# Shaping a minibinder to the sheet face of PCu(A)C

A tyrosine lies on a β-strand of the copper chaperone PCu(A)C from Francisella, beside a proline-bearing loop and a nonpolar patch of methionine and isoleucine. This surface is the site for a 78-residue helical minibinder. All structures and outcomes described here are computed predictions, judged at the interface, and none is a measurement.

Target sequence, possibly a single domain of the protein: MKKIILSITTILAIVSFGFSNTQNTKNQCNIESCELSITHAEVKETNSNNTAIKMHIKNSGDKTVDIIAAYSPIDRQTQLHHFVTIGNKRVMKQIKTIEIYPHNSVDLSYQELHVMLIGLKQKITKGQKIPVMLILEDGSTLSTTAIVD

Starting binder: QKKKEDKVQRIKKFMKKFIKNFFKLMKDPGNGFSEEEKVEIKKDFLKFLLKRFKRRLKNNKKFIKVLKPLIAAFEEDQ

Folding the sequences together gives this model.
Amino acid sequence: MKKIILSITTILAIVSFGFSNTQNTKNQCNIESCELSITHAEVKETNSNNTAIKMHIKNSGDKTVDIIAAYSPIDRQTQLHHFVTIGNKRVMKQIKTIEIYPHNSVDLSYQELHVMLIGLKQKITKGQKIPVMLILEDGSTLSTTAIVD
Amino acid sequence: QKKKEDKVQRIKKFMKKFIKNFFKLMKDPGNGFSEEEKVEIKKDFLKFLLKRFKRRLKNNKKFIKVLKPLIAAFEEDQ
């Protein structure tokens, strides 16, 4: 007996408790621990298989917030990247976290610190709305829509 | 003052928000996804969820039981 019916009831209860975040649709993280907001989210238009997202992320809260991953359904592998200079050469490296200190902000750009979309599943076009989710160290998420430009 | 919450309760809250945000984003017609693409995207999202939460939960059996019905629901909503 797989108890699937009981498990479905548990899922419905979890979904029913989703009410609690309805008032927080303005690019903030969860309702209790984080006051991140995202603005100016944009995906660079490209004909290649990889592109990047830029965005401005502000922490209005009193605690440091660590972004540890990103996700978008448009690509096969979403990564956090930055450029480092080794000798006279700029090298792109994946990073594990982006820290945002209290009352501070971070600019993710195409040329420094950014979200990399690797292996686009379809051609993207100007004006297309790309779902983006940021995953925080405490496991919470922040979601936004980035516009292809 | 935020008291530390039970780790299990925090993870349940995160799963609810994670899934809710995914469904909301997938309903936006501006995303440009075809119905065929949405099927693949749902499967990929579920794989991402399993990888992310499995590592955090360190093989927590109670959370695996919560995830199994979600997996089945995603596959059945297919």

Each design makes replacements in the current lead, the best binder so far, which is initially the starting sequence.

## 1. Asn21Tyr

Following Asn21Tyr, the target is predicted to be bound less well than by the current lead. Asn21, in the first helix, hydrogen-bonds to the target's Thr141 and rests against its Ser143. With tyrosine, no reliable binding geometry emerges, perhaps because the ring fits poorly against these small polar residues. Asn21 stays.

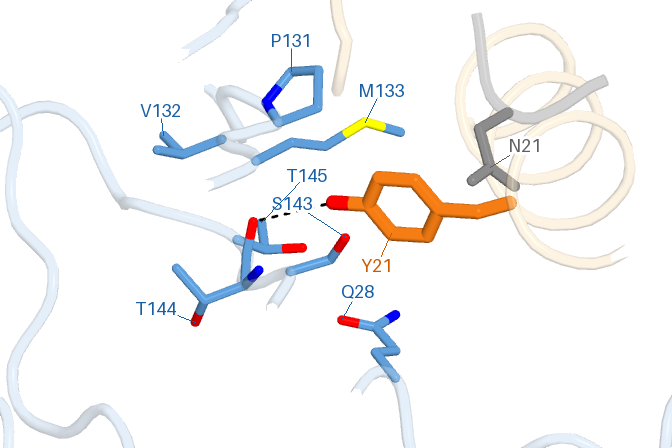
Asn21Tyr near the target's Met133 and Ser143, with the old side chain gray, the new one orange and target residues blue. These views use one predicted model apiece and draw its polar contacts as dashes; a bond that most other predictions lack is treated as absent in the text.

## 2. Glu37Gln

Provided Glu37Gln is present, the binder's modelled hold on the target tightens. Glu37, in the second helix, only grazes the target's Gln122, whereas glutamine hydrogen-bonds to it. An amide can both donate and accept hydrogen bonds, which may suit this partner. Although the binder shifts and its Lys13 loses a salt bridge to the target's Glu32, this design becomes the lead.

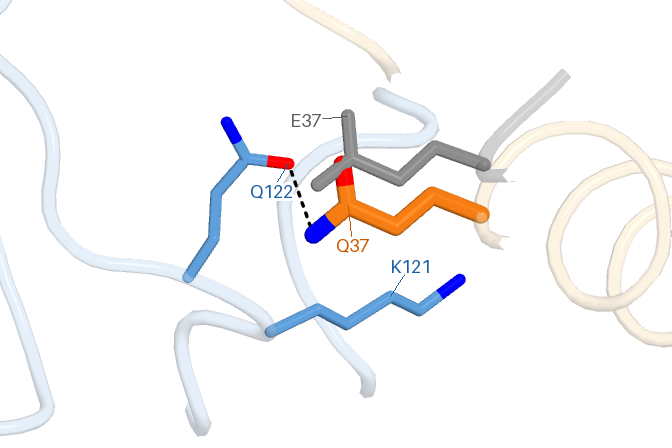
Glu37Gln beside the target's Lys121 and Gln122.

## 3. Phe33Ala + Glu75Asp

Phe33Ala + Glu75Asp seems to diminish predicted affinity sharply. Phe33, in the loop after the first helix, nestles among the target's Pro73, Ile74, Gln122 and Pro131, while Glu75, in the third helix, makes no lasting contact. The variant cannot be placed with confidence and is discarded. Losing the ring is the likelier cause, though neither replacement is tested alone.

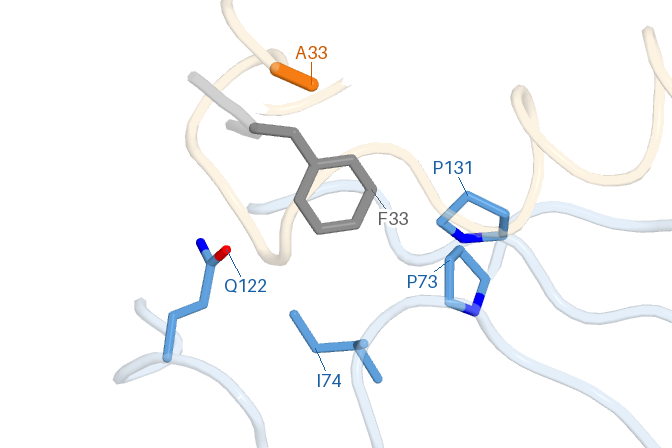
Phe33Ala, overlaid on the earlier pose, among the target's Pro73, Ile74, Gln122 and Pro131.

## 4. Ile41Tyr

Carrying Ile41Tyr, the design is probably a stronger binder than the current lead, according to the model. Ile41, in the second helix, touches the target's Pro73. Tyrosine keeps that contact, reaches the target's Lys121 and hydrogen-bonds to its Gln122, so a ring with a polar tip appears well suited here. In the adjusted pose, the binder's Gln37 gives up its bond to Gln122 and its Phe22 meets Pro73. Tyr41 is carried forward.

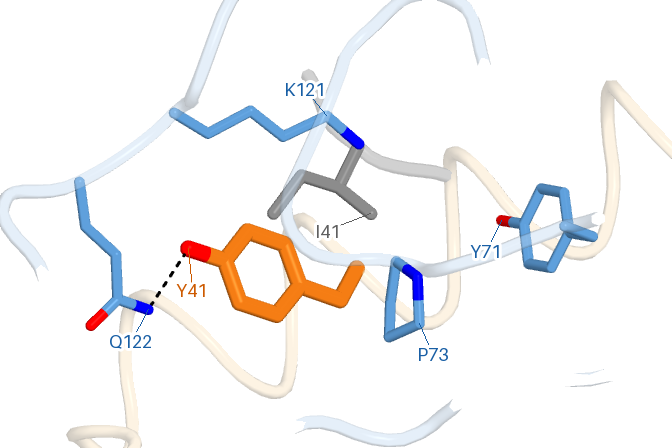
Ile41Tyr with the target's Tyr71, Pro73, Lys121 and Gln122.

## 5. Lys13Arg + Glu40Leu

With Lys13Arg + Glu40Leu in place, the binder roughly matches the current lead in the predictions. Lys13, in the first helix, merely brushes the target's Asn27, and neither Arg13 nor either residue at position 40 engages the target steadily. As the binder moves, its Phe22 gains the target's Pro131 and Val132 while its Phe14 leaves the target's Gly139, changes that may cancel. The lead is unchanged.

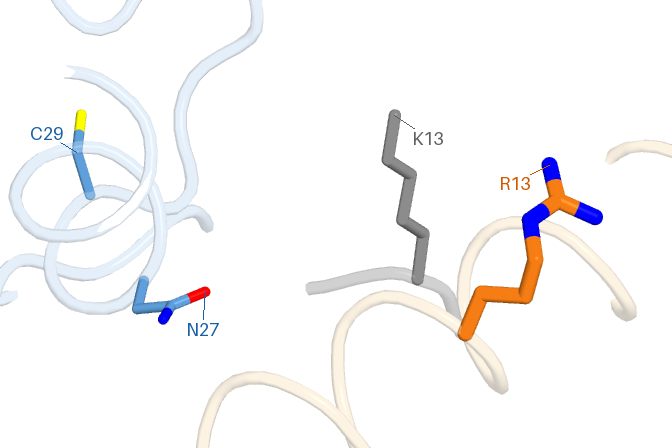
Lys13Arg near the target's Asn27 and Cys29.

## 6. Lys13Arg + Arg52Leu

Per the model, Lys13Arg + Arg52Leu probably enhances recognition of the target. Arg13 again finds no stable partner. In the second helix, Arg52 lies against the target's Ile135, which leucine touches only lightly, while the binder's Arg56 gains a hydrogen bond to the backbone of the target's Glu137. Removing a charge beside a nonpolar patch may help, but that effect is not isolated. Both replacements enter the lead.

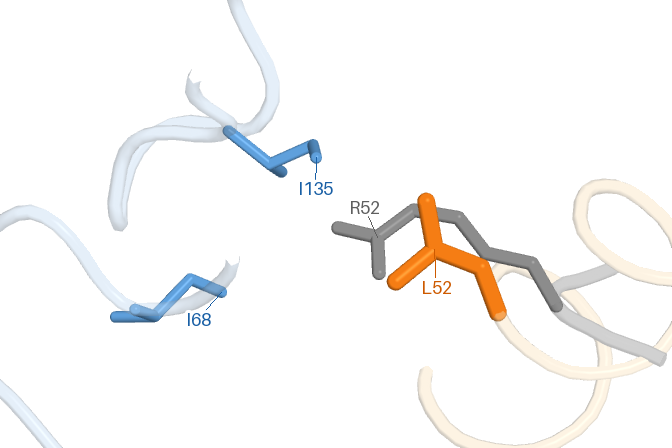
Arg52Leu beside the target's Ile68 and Ile135.

## 7. Gly30Ser

Following Gly30Ser, the target is expected to be bound far less well than by the current lead. Gly30, in the binder's loop, forms a backbone-to-backbone hydrogen bond with the target's Lys129. Serine leaves the complex without a dependable arrangement, possibly because this loop needs a conformation that glycine adopts more easily. Gly30 is retained.

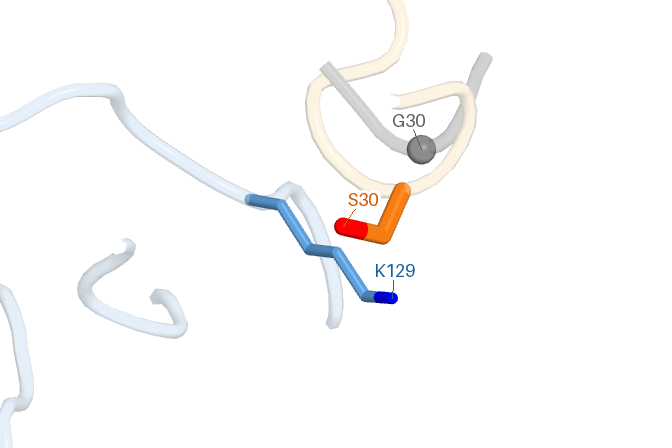
Gly30Ser, overlaid on the earlier pose, next to the target's Lys129.

## 8. Phe14Arg + Asn21Ala

Provided Phe14Arg + Asn21Ala is present, the predicted hold loosens greatly. Phe14, in the first helix, covers the target's Ile31, Asp138, Gly139 and Ser140. Arginine keeps Asp138 and Gly139 and bonds to the backbone of the target's Glu137. Asn21 by now only skims the target's Thr141 and Ser143, and alanine settles against Thr141. The binder's Phe18 and Phe22 both leave the target's Met133, which may explain the loss. The pair is dropped.

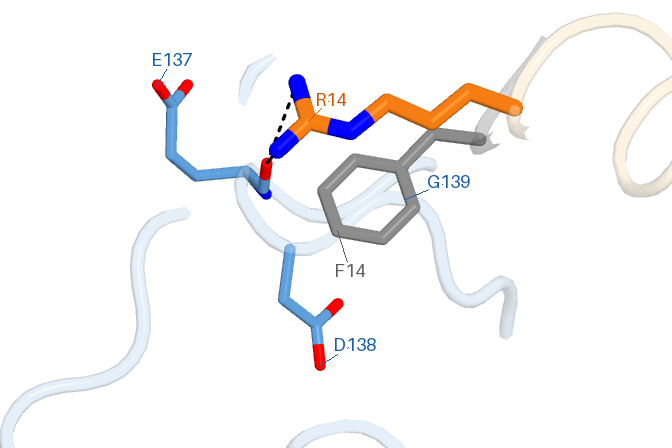
Phe14Arg by the target's Glu137, Asp138 and Gly139, with the old binder overlaid on the new pose.

## 9. Lys20Ser + Asn31Tyr

Lys20Ser + Asn31Tyr seems to diminish computed affinity. Position 20, in the first helix, has no persistent target contact with either residue. In the loop, Asn31 bonds through its backbone to the target's Gln128. Tyrosine exchanges this for packing along the target's Lys129, Ile130 and Pro131 and a hydrogen bond to its Thr145. The binder shifts, drawing its Phe22 off the target's Pro73, so the added packing may come at a price. Neither replacement is kept.

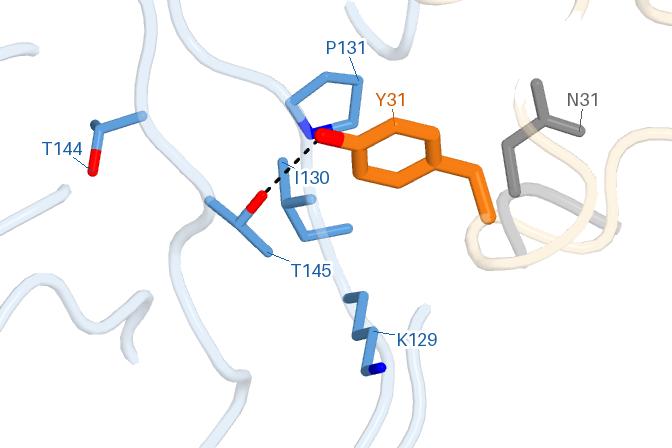
Asn31Tyr along the target's Lys129, Ile130, Pro131 and Thr145, with the old binder overlaid on the new pose.

## 10. Phe14Arg + Gly30Ser

Carrying Phe14Arg + Gly30Ser, the design is predicted to be a much weaker binder than the current lead. Arg14 trades the ring's broader packing for a bond to the backbone of the target's Asp138. Ser30 loses the bond to the target's Lys129, and the binder's Asn31 and Phe33 release the target's Gln128 and Gln122, respectively. Given design 7, the serine could account for the decline by itself. The lead stands.

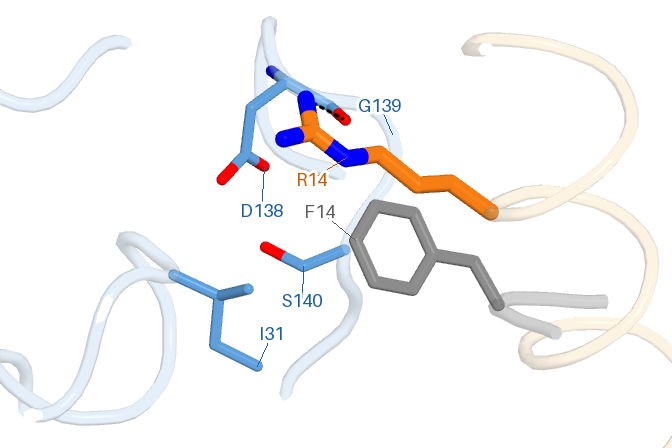
Phe14Arg with the target's Ile31, Asp138, Gly139 and Ser140.

## 11. Asn21Ala

With Asn21Ala in place, the modelled binder falls far short of the current lead. Alanine packs against the target's Met133 and Thr141, closer contact than asparagine makes, but the pose changes and the binder's Phe18 leaves Thr141. The local contacts do not explain so large a loss. Since tyrosine also fares poorly, asparagine's size and polarity may help position the helix. It stays, and its removal may be enough to explain design 8.

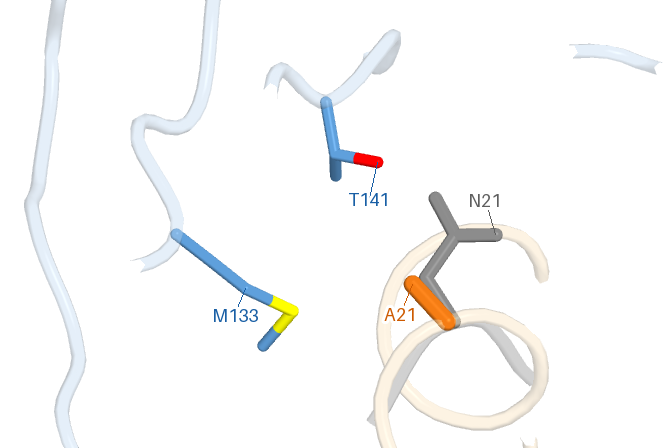
Asn21Ala against the target's Met133 and Thr141, with the old binder overlaid on the new pose.

## 12. Phe14Met + Phe33Leu

Per the model, Phe14Met + Phe33Leu probably impairs recognition severely. The pair removes one ring from the target's Asp138–Ser140 stretch and another from its Ile74, Gln122 and Pro131, and no convincing complex results. Both designs lacking Phe33 behave this way, suggesting that its ring matters, although each carries a second change. The design is set aside.

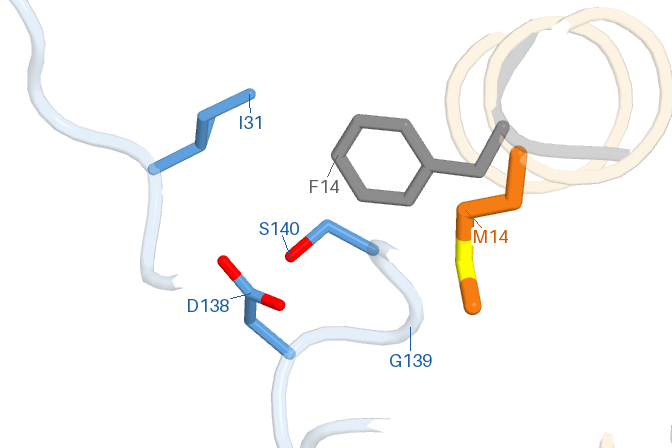
Phe14Met, overlaid on the earlier pose, near the target's Ile31, Asp138, Gly139 and Ser140.

## 13. Tyr41Gln + Arg56Pro

Following Tyr41Gln + Arg56Pro, predicted binding is far poorer than for the current lead. Glutamine removes the ring lying on the target's Pro73 and Lys121. Proline removes the side chain that bonds to the target's Glu137 backbone and may distort the end of the second helix. The binder's placement becomes uncertain, and either change could be responsible. Neither is adopted.

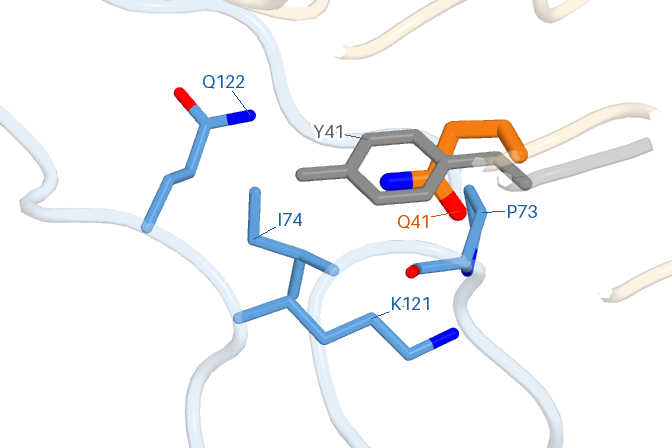
Tyr41Gln, overlaid on the earlier pose, with the target's Pro73, Ile74, Lys121 and Gln122.

## 14. Phe14Arg + Lys24Glu

Provided Phe14Arg + Lys24Glu is present, the computed hold tightens substantially. Arg14 only skirts the target's Asp138, Gly139 and Ser140, where phenylalanine packed, and position 24, in the first helix, has no regular partner before or after. The binder repositions: its Phe18 exchanges the target's Ile135 for Asn30, its Phe22 gains the target's Pro131 and Val132, and its Arg56 releases the target's Glu137. The benefit may lie in this new seating, but neither replacement can claim it alone. Both join the lead.

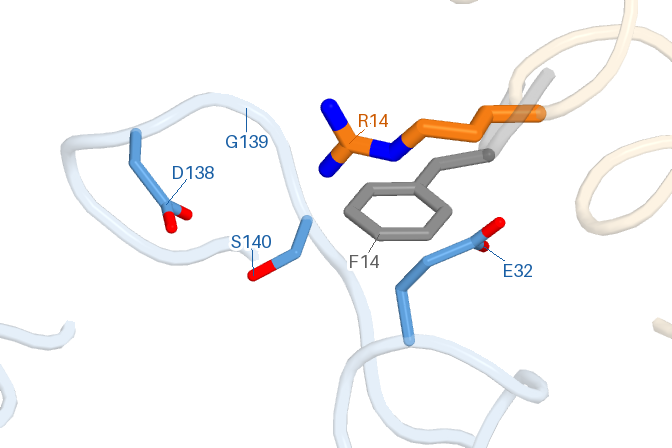
Phe14Arg near the target's Glu32, Asp138, Gly139 and Ser140, with the old binder overlaid on the new pose.

## 15. Lys20Ser

Lys20Ser seems to lower predicted affinity. Neither side chain holds a steady contact with the target, yet the binder's Phe18 leaves the target's Asn30 and its Lys58 loses a salt bridge to the target's Glu137. The effect appears indirect, perhaps because serine favors a helix less than lysine does. Lys20 remains.

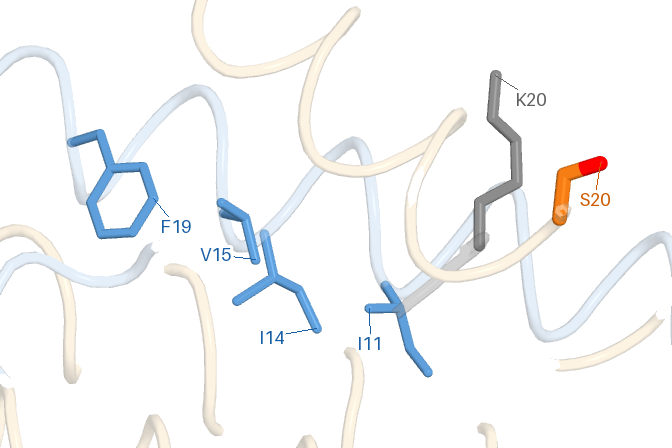
Lys20Ser with the target's Ile11, Ile14, Val15 and Phe19.

## 16. Asn31Tyr

Carrying Asn31Tyr, the design is expected to be a weaker binder than the current lead. As in design 9, tyrosine gives up the bond to the target's Gln128 to lie along its Lys129–Pro131 stretch and bond to its Thr145. The binder's Phe18 leaves the target's Met133 and its Phe22 leaves Pro131, suggesting that the new ring displaces more useful packing. Asn31 is kept.

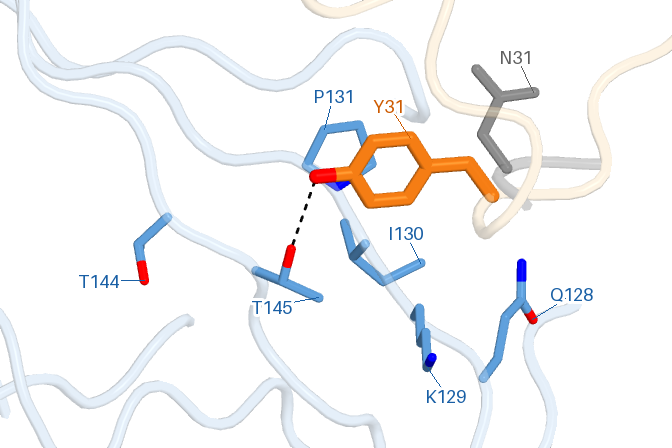
Asn31Tyr with the target's Gln128, Lys129, Ile130, Pro131 and Thr145.

## What the target asks of a binder

The best design is number 14, which carries Lys13Arg + Phe14Arg + Lys24Glu + Glu37Gln + Ile41Tyr + Arg52Leu. Its interface is confidently modelled, and its predicted binding is far better than that of the starting sequence.

Final binder: QKKKEDKVQRIKRRMKKFIKNFFELMKDPGNGFSEEQKVEYKKDFLKFLLKLFKRRLKNNKKFIKVLKPLIAAFEEDQ

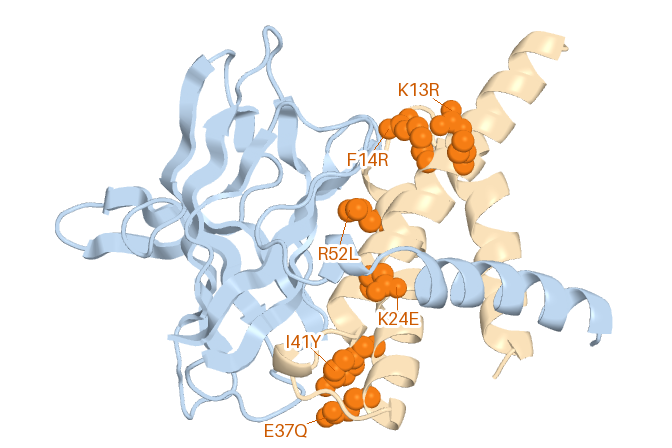
The final complex, with the target pale blue, the binder pale orange and side chains that differ from the start as orange spheres.

The predictions favor a nonpolar, largely aromatic center. The binder's Phe18, Phe22, Phe45 and Phe48, none of them varied here, together cover the target's Tyr71, Pro131, Met133 and Ile135, with the binder's Leu52 alongside on the target's Ile68, Ala69 and Ile135. Around the target's Pro73 and Gln122, they favor phenylalanine at binder position 33 and, at 41, a tyrosine that both packs and hydrogen-bonds.

At the rim, the preferred model uses polar partners. The binder's Gly30 and Asn31 bond through their backbones to the target's Lys129 and Gln128. Its Asp28, Asp44 and Lys58 form salt bridges with the target's Lys129, Lys121 and Glu137, respectively, and its Arg56 bonds to the target's Ile68, Lys96 and Thr97. Arg14 and Glu24 are supported only as a pair.

The predictions disfavor serine at binder positions 20 and 30, tyrosine at 31, and alanine or tyrosine at 21. Less certainly, they argue against losing the ring at 33 or combining glutamine at 41 with proline at 56. They also caution against adding local contacts at the expense of the loop's backbone bonds or the central aromatic packing.